Side-chain edits in a minibinder against a LuxR family transcriptional regulator

A phenylalanine on one of the target's helices marked the binding site, with other nonpolar side chains beside it and a polar patch bearing lysines and an arginine further along. The target was a LuxR family transcriptional regulator from Mycobacteriales, and the binder was an 80-residue helical minibinder. All structures and changes in binding described here were computed, not measured.

Target sequence: MPDTSTDADSYSGATPPGPDLTAREIEVLLTWLRVGTKAAAGRTLFIGTATVKSHLTRIRQKYMAVGRPAASKSALFIRAVQDGYIDITEWDDVGLTDPDITED

Starting binder sequence: SRNRRRYRRKRRRFERLRRRFRRLKRRGITKEEAYSILDTFWNIVDPPGEDEEVAVSAEFRRELNEFYKELIEIIKKFLQ

Predicted structure:
Amino acid sequence: MPDTSTDADSYSGATPPGPDLTAREIEVLLTWLRVGTKAAAGRTLFIGTATVKSHLTRIRQKYMAVGRPAASKSALFIRAVQDGYIDITEWDDVGLTDPDITED
Amino acid sequence: SRNRRRYRRKRRRFERLRRRFRRLKRRGITKEEAYSILDTFWNIVDPPGEDEEVAVSAEFRRELNEFYKELIEIIKKFLQ
């Protein structure tokens, strides 16, 4: 019975299958994936683009810390689906919609 | 101008990607190829290291959205 040690080797409370992203980090990630650019995500969330970048950097660091690096946006999308942050069956995405209209 | 050049580069890269995607779909796109297309698409739309958007015409934005929706439907199949 390899897991009879309960004092030092406990799983409880410390290690979900994916990284332990905060609710805010999840919100920033999902918003960015839906609206397509960091600038659009910042506008949607009423924060600066640099703040979006900072959150994304921390999210990537958390994935690296659990041995599942996700450097590209496509890798982060796949991770978000794998870890349950996105229900892929309900991801009928809005596309690359920018709330600001640009016309030529 | 600089913005017009950045726009034309983005448009050229997208046109090449769209042609590649059509070829791969015709012969049966693999999971690895679909992921590669998605990665290339997002590097065109939201390049790493750039904070500011390049203004694009409404027609180009519609083309990007149509491409993305089709690609996401394919990705959904591989992730299920």

In the starting model, the binder's second helix lay against target K73, S74, F77 and I78, while its third ran past target F77, V81, I88 and L96. The acidic loop between them faced target K38, R43 and K53. Each mutant was made from the best design so far, called the incumbent, and compared with it. All edits were in the binder.

E53F replaced a loop glutamate that hydrogen-bonded to target T37 and formed a salt bridge with R43. Set against the incumbent, the mutant was indistinguishable in predicted binding. The phenylalanine rested on target T37, L96 and I101. These contacts, with the removal of a negative charge near target D98, may have offset the lost polar bonds. The edit was not kept.

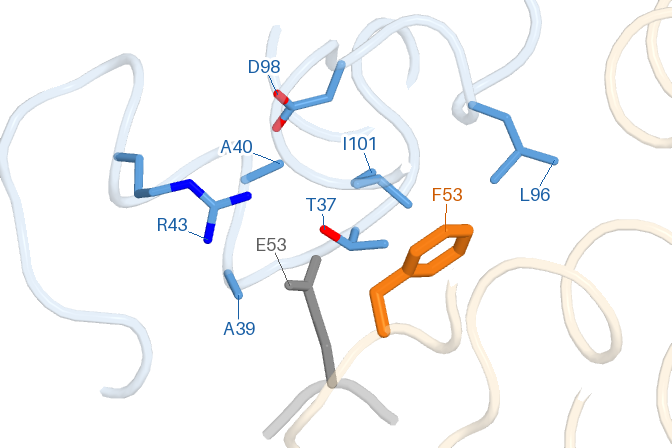
E53F, with the old side chain in gray, the new one in orange and target residues, including T37, R43, L96 and I101, in blue. Throughout, dashed lines are the polar contacts of just the one model drawn; the text counts only contacts that most of the models share.

L79F enlarged a third-helix leucine that lay against target I78 and V81. With this edit introduced, the computed verdict for binding was no change, and leucine stayed. The ring kept both contacts and also reached target I88, suggesting that this nonpolar patch had room for more bulk without rewarding it.

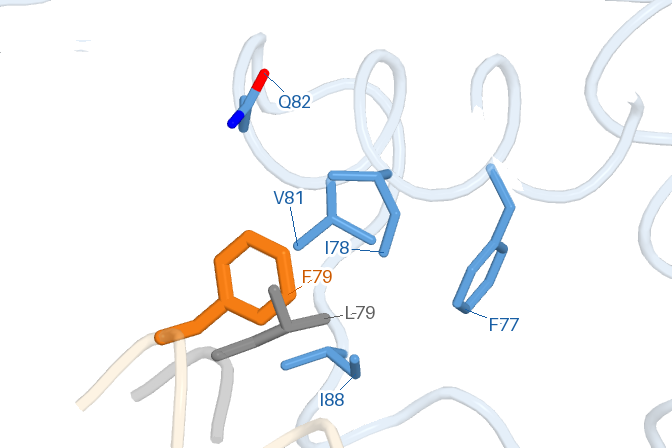
L79F beside target I78, V81 and I88.

P47V changed a loop proline that only grazed target K38. With valine in its place, predicted affinity stayed put, and the edit was set aside. Valine made no lasting contact with the target, and the loop apparently did not depend on the rigidity of proline.

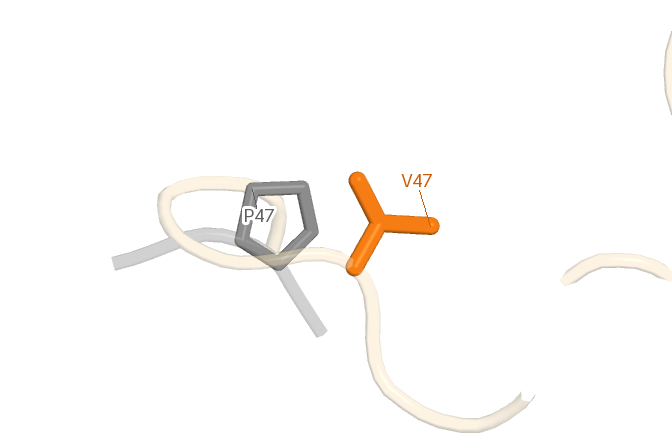
P47V, with no target residue near enough to be drawn.

D51E lengthened a loop aspartate that touched target T49 and paired with the charge of K53. With glutamate present, the binder's modelled hold was unchanged, so the incumbent stood. The longer side chain maintained neither contact, which implied that this salt bridge contributed little.

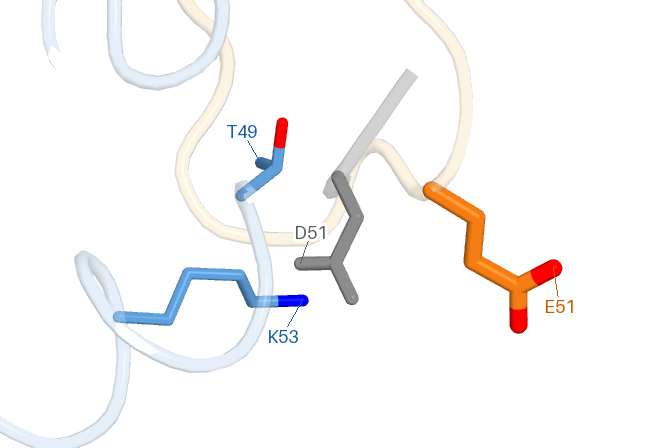
D51E with target T49 and K53.

D39S shortened a second-helix aspartate that hydrogen-bonded to target S72 and S74. Relative to the incumbent, the edit made a poorer predicted binder and was rejected. Serine merely brushed target S74, and the salt bridge from binder D46 to target K38 disappeared, although contacts formed elsewhere with target V94. Serine was probably too short to replace a carboxylate that could accept bonds from both target hydroxyls.

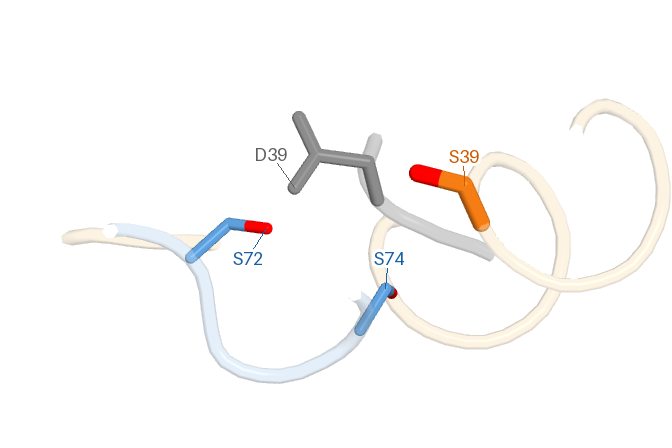
D39S with target S72 and S74.

D46L+I75K altered a loop aspartate, which hydrogen-bonded to target W32 and formed a salt bridge with K38, and a third-helix isoleucine in light contact with target F77 and I78. When the pair was introduced, predicted binding declined sharply, and both edits were discarded. The mutant could not be placed reliably on the target, so its contacts were unknown. Losing a polar anchor and putting a charge beside a nonpolar patch were both plausible causes, and they could not be separated.

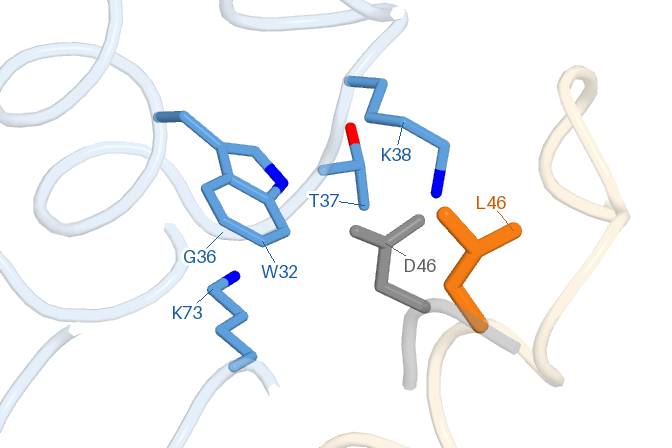
D46L, with the mutant laid onto the earlier design's pose, near target W32, T37, K38 and K73.

Y68F removed the hydroxyl from a third-helix tyrosine that skimmed target L33 and W91. Compared with the incumbent, the mutant was found to be equivalent in computed binding and was not retained. The phenylalanine lay against target D93 and V94, and binder F41 and N65 also reached target V94, while binder D51 lost touch with target T49. The rearrangement apparently brought no net advantage.

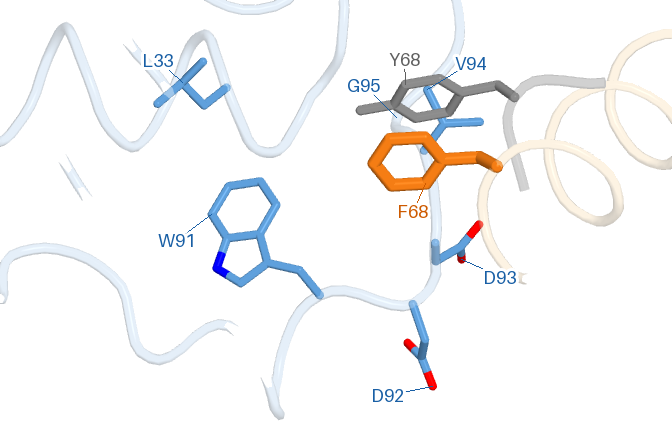
Y68F among target L33, W91, D93 and V94.

F41Y added a hydroxyl to a second-helix phenylalanine in marginal contact with target L96. The verdict for predicted binding was a large improvement, and the mutant became the incumbent. Tyrosine touched target L96 just as lightly, and the only other change was that binder D51 no longer rested on target T49. The contacts did not explain the gain.

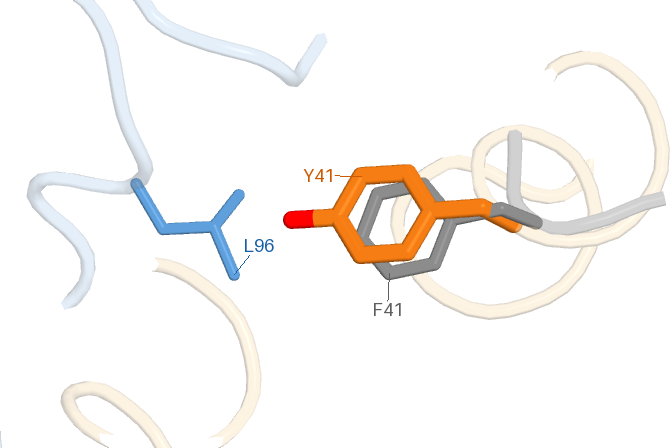
F41Y beside target L96.

W42Y placed a smaller ring on the second helix, where tryptophan had spanned target L33, K73, S74 and F77. With this edit, expected affinity increased, and Y42 was carried forward alongside Y41. The tyrosine kept the contacts with target K73 and S74, and binder I72 gained one with target W91. A smaller, more polar ring may have suited this spot and let the neighboring helix settle closer.

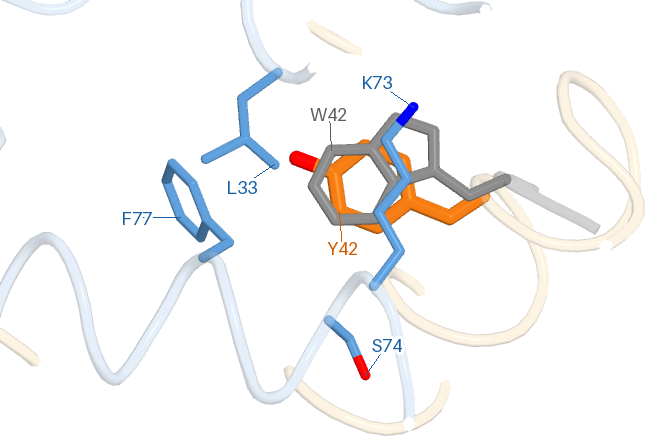
W42Y with target L33, K73, S74 and F77.

R61L replaced a third-helix arginine that touched target L96, bonded to the backbone of D98 and formed a salt bridge with D100. With leucine present, the predicted hold on the target neither tightened nor loosened, and arginine stayed. Only the contact with target L96 survived. The polar links were perhaps worth little, as is common where water competes for them.

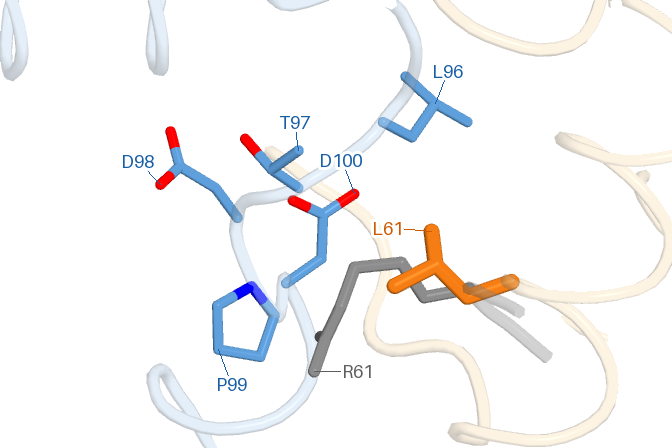
R61L near target L96, D98 and D100.

L79R put a charge in place of the third-helix leucine, which in this incumbent covered target I78, V81 and I88. Relative to the incumbent, the edit made a far poorer predicted binder and was dropped. Arginine retained only the contact with target I88. Since phenylalanine had been tolerated here, the likely problem was the cost of holding a charged group against a nonpolar surface, more than size alone.

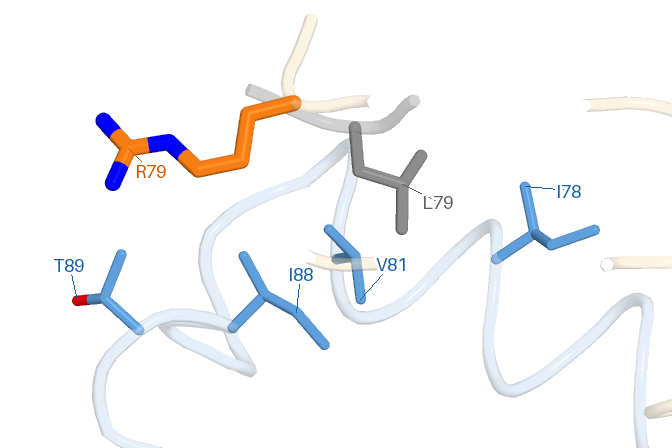
L79R with target I78, V81, I88 and T89.

Y42F took the hydroxyl from the second-helix tyrosine lying on target K73 and S74. When it was introduced into the incumbent, modelled binding declined, and tyrosine was retained. Phenylalanine kept both contacts and added target F77, which tryptophan had also reached. Tyrosine thus outranked both a larger and a slightly smaller side chain, suggesting that its hydroxyl mattered more than extra packing.

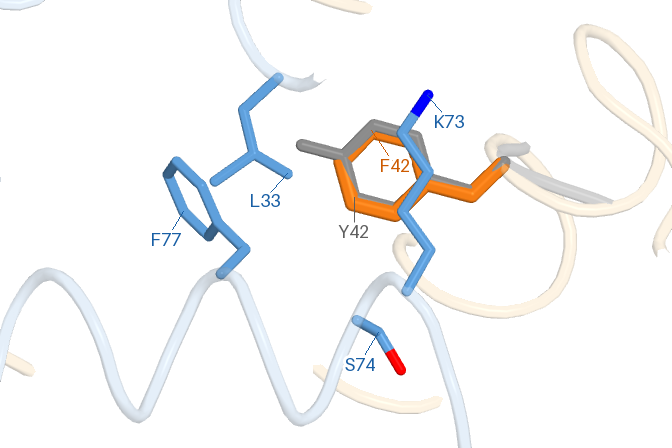
Y42F with target L33, K73, S74 and F77.

A55T enlarged a loop alanine that touched target I101. Set against the incumbent, the mutant could not be distinguished in predicted binding and was not adopted. Threonine found no stable partner on the target, and binder D46 lost its contact with target G36. Both lost contacts appeared dispensable.

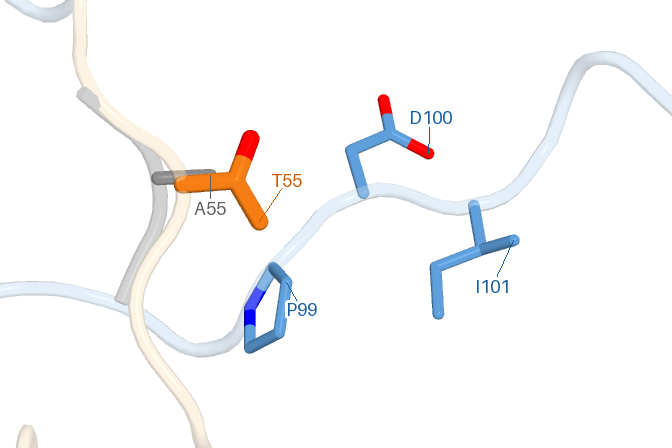
A55T near target P99, D100 and I101.

N65E+K76Y changed two third-helix residues. The asparagine had lain on target G95 and L96, bonding to the latter's backbone, and the lysine had rested on target I88. With both edits in place, the computed verdict for binding was no change, and neither was kept. Glutamate touched target V94, and the new tyrosine covered target V81 and I88. Binder Y42 and Y68 gained hydrogen bonds to the backbone of target L33, and binder D46 met target K73. Gains and losses may have cancelled.

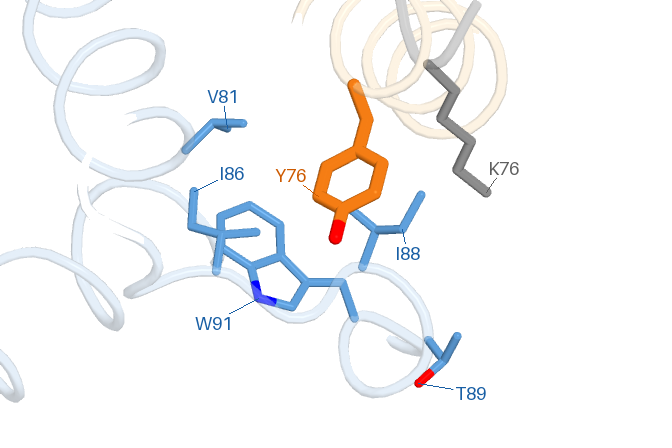
K76Y among target V81, I86, I88 and W91.

Y7V+L79I replaced a first-helix tyrosine that touched target I101 and the leucine over target I78, V81 and I88. In this case, expected affinity stayed about level, and the incumbent remained. Valine made no persistent contact, and isoleucine kept target I78 and V81 but not I88. Elsewhere, binder E53 lost its hydrogen bond to target T37, and binder R61 settled against target D98. The result was consistent with binder position 79 accepting nonpolar side chains of different shapes.

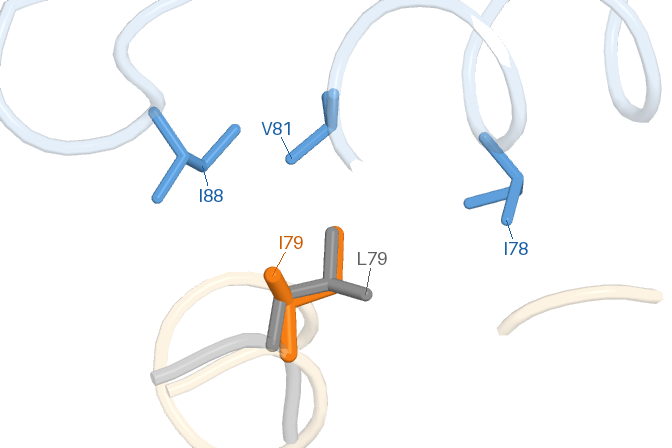
L79I with target I78, V81 and I88.

I72Y+K76I altered a third-helix isoleucine seated against target F77 and W91, together with the lysine on target I88. With the pair present, the binder's predicted hold loosened, and both edits were rejected. Tyrosine met target F77, I86 and I88, while the new isoleucine only grazed target V81. The binder shifted on the target, and its Y68 lost a hydrogen bond to target W91. The bulkier ring may have forced this shift, although neither edit was tested alone.

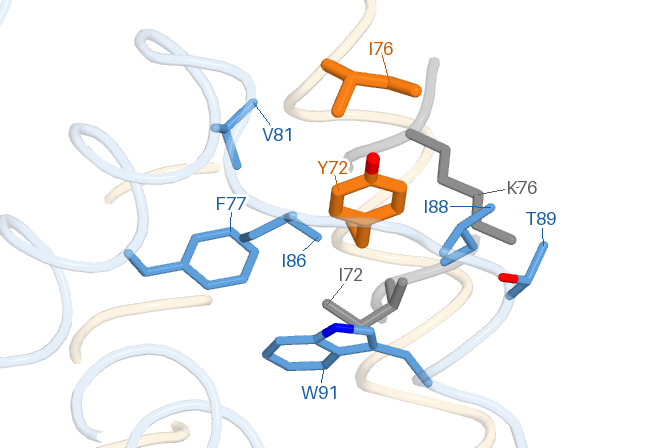
I72Y+K76I among target F77, V81, I86, I88 and W91.

K10M+I75L replaced a first-helix lysine with no regular target contact and a third-helix isoleucine that brushed target F77. Relative to the incumbent, the pair made a better predicted binder and was kept. Methionine also stayed clear of the target, and leucine lightly touched target F77 and I88. In the loop, the backbone of binder E50 gained a hydrogen bond to target K38, and binder E53 gained one to the backbone of target A40. A subtle reseating may have helped, but the local contacts did not explain the result, and neither edit could be credited alone.

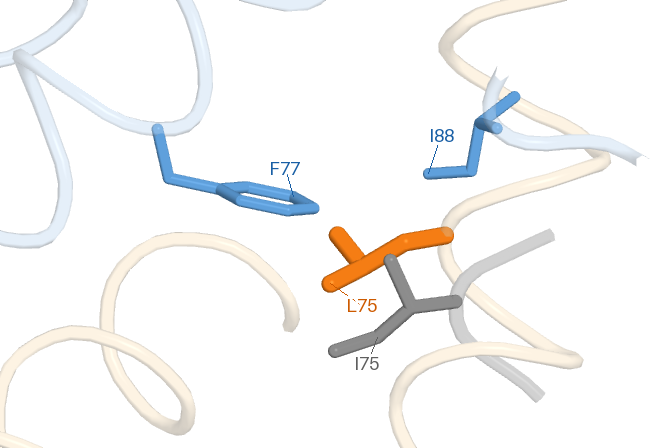
I75L beside target F77 and I88.

The best design overall was K10M+F41Y+W42Y+I75L. It ranked far above the start in predicted binding, and its interface was modelled with confidence.

Final binder sequence: SRNRRRYRRMRRRFERLRRRFRRLKRRGITKEEAYSILDTYYNIVDPPGEDEEVAVSAEFRRELNEFYKELIEILKKFLQ

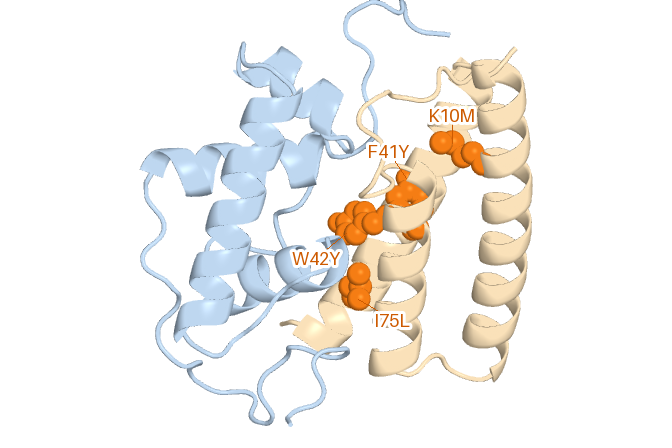
The whole final complex, with the target in pale blue, the binder in pale orange and the side chains that differ from the start as orange spheres.

Taken together, the predictions favored a binder that matched both the polar and the nonpolar parts of the site. On the second helix, they favored aspartate at position 39, facing target S74, and tyrosines at 41 and 42. Tyrosine outranked phenylalanine at both of these positions and tryptophan at 42, although its large advantage at 41 remained unexplained. In the loop, binder D46 linked target W32, K38 and K73 and was a probable anchor, though it was replaced only as part of a pair. Binder positions 47, 51, 53, 55, 61 and 68 each tolerated the edit tried, even where a salt bridge was lost.

On the third helix, the predictions favored nonpolar side chains over the surface around target F77. Leucine, phenylalanine or isoleucine served at binder position 79, while support for I72 and L75 came only from paired edits. The changes to avoid were arginine at 79 and D46L+I75K above all, followed by a short serine at 39, loss of the hydroxyl at 42 and I72Y+K76I.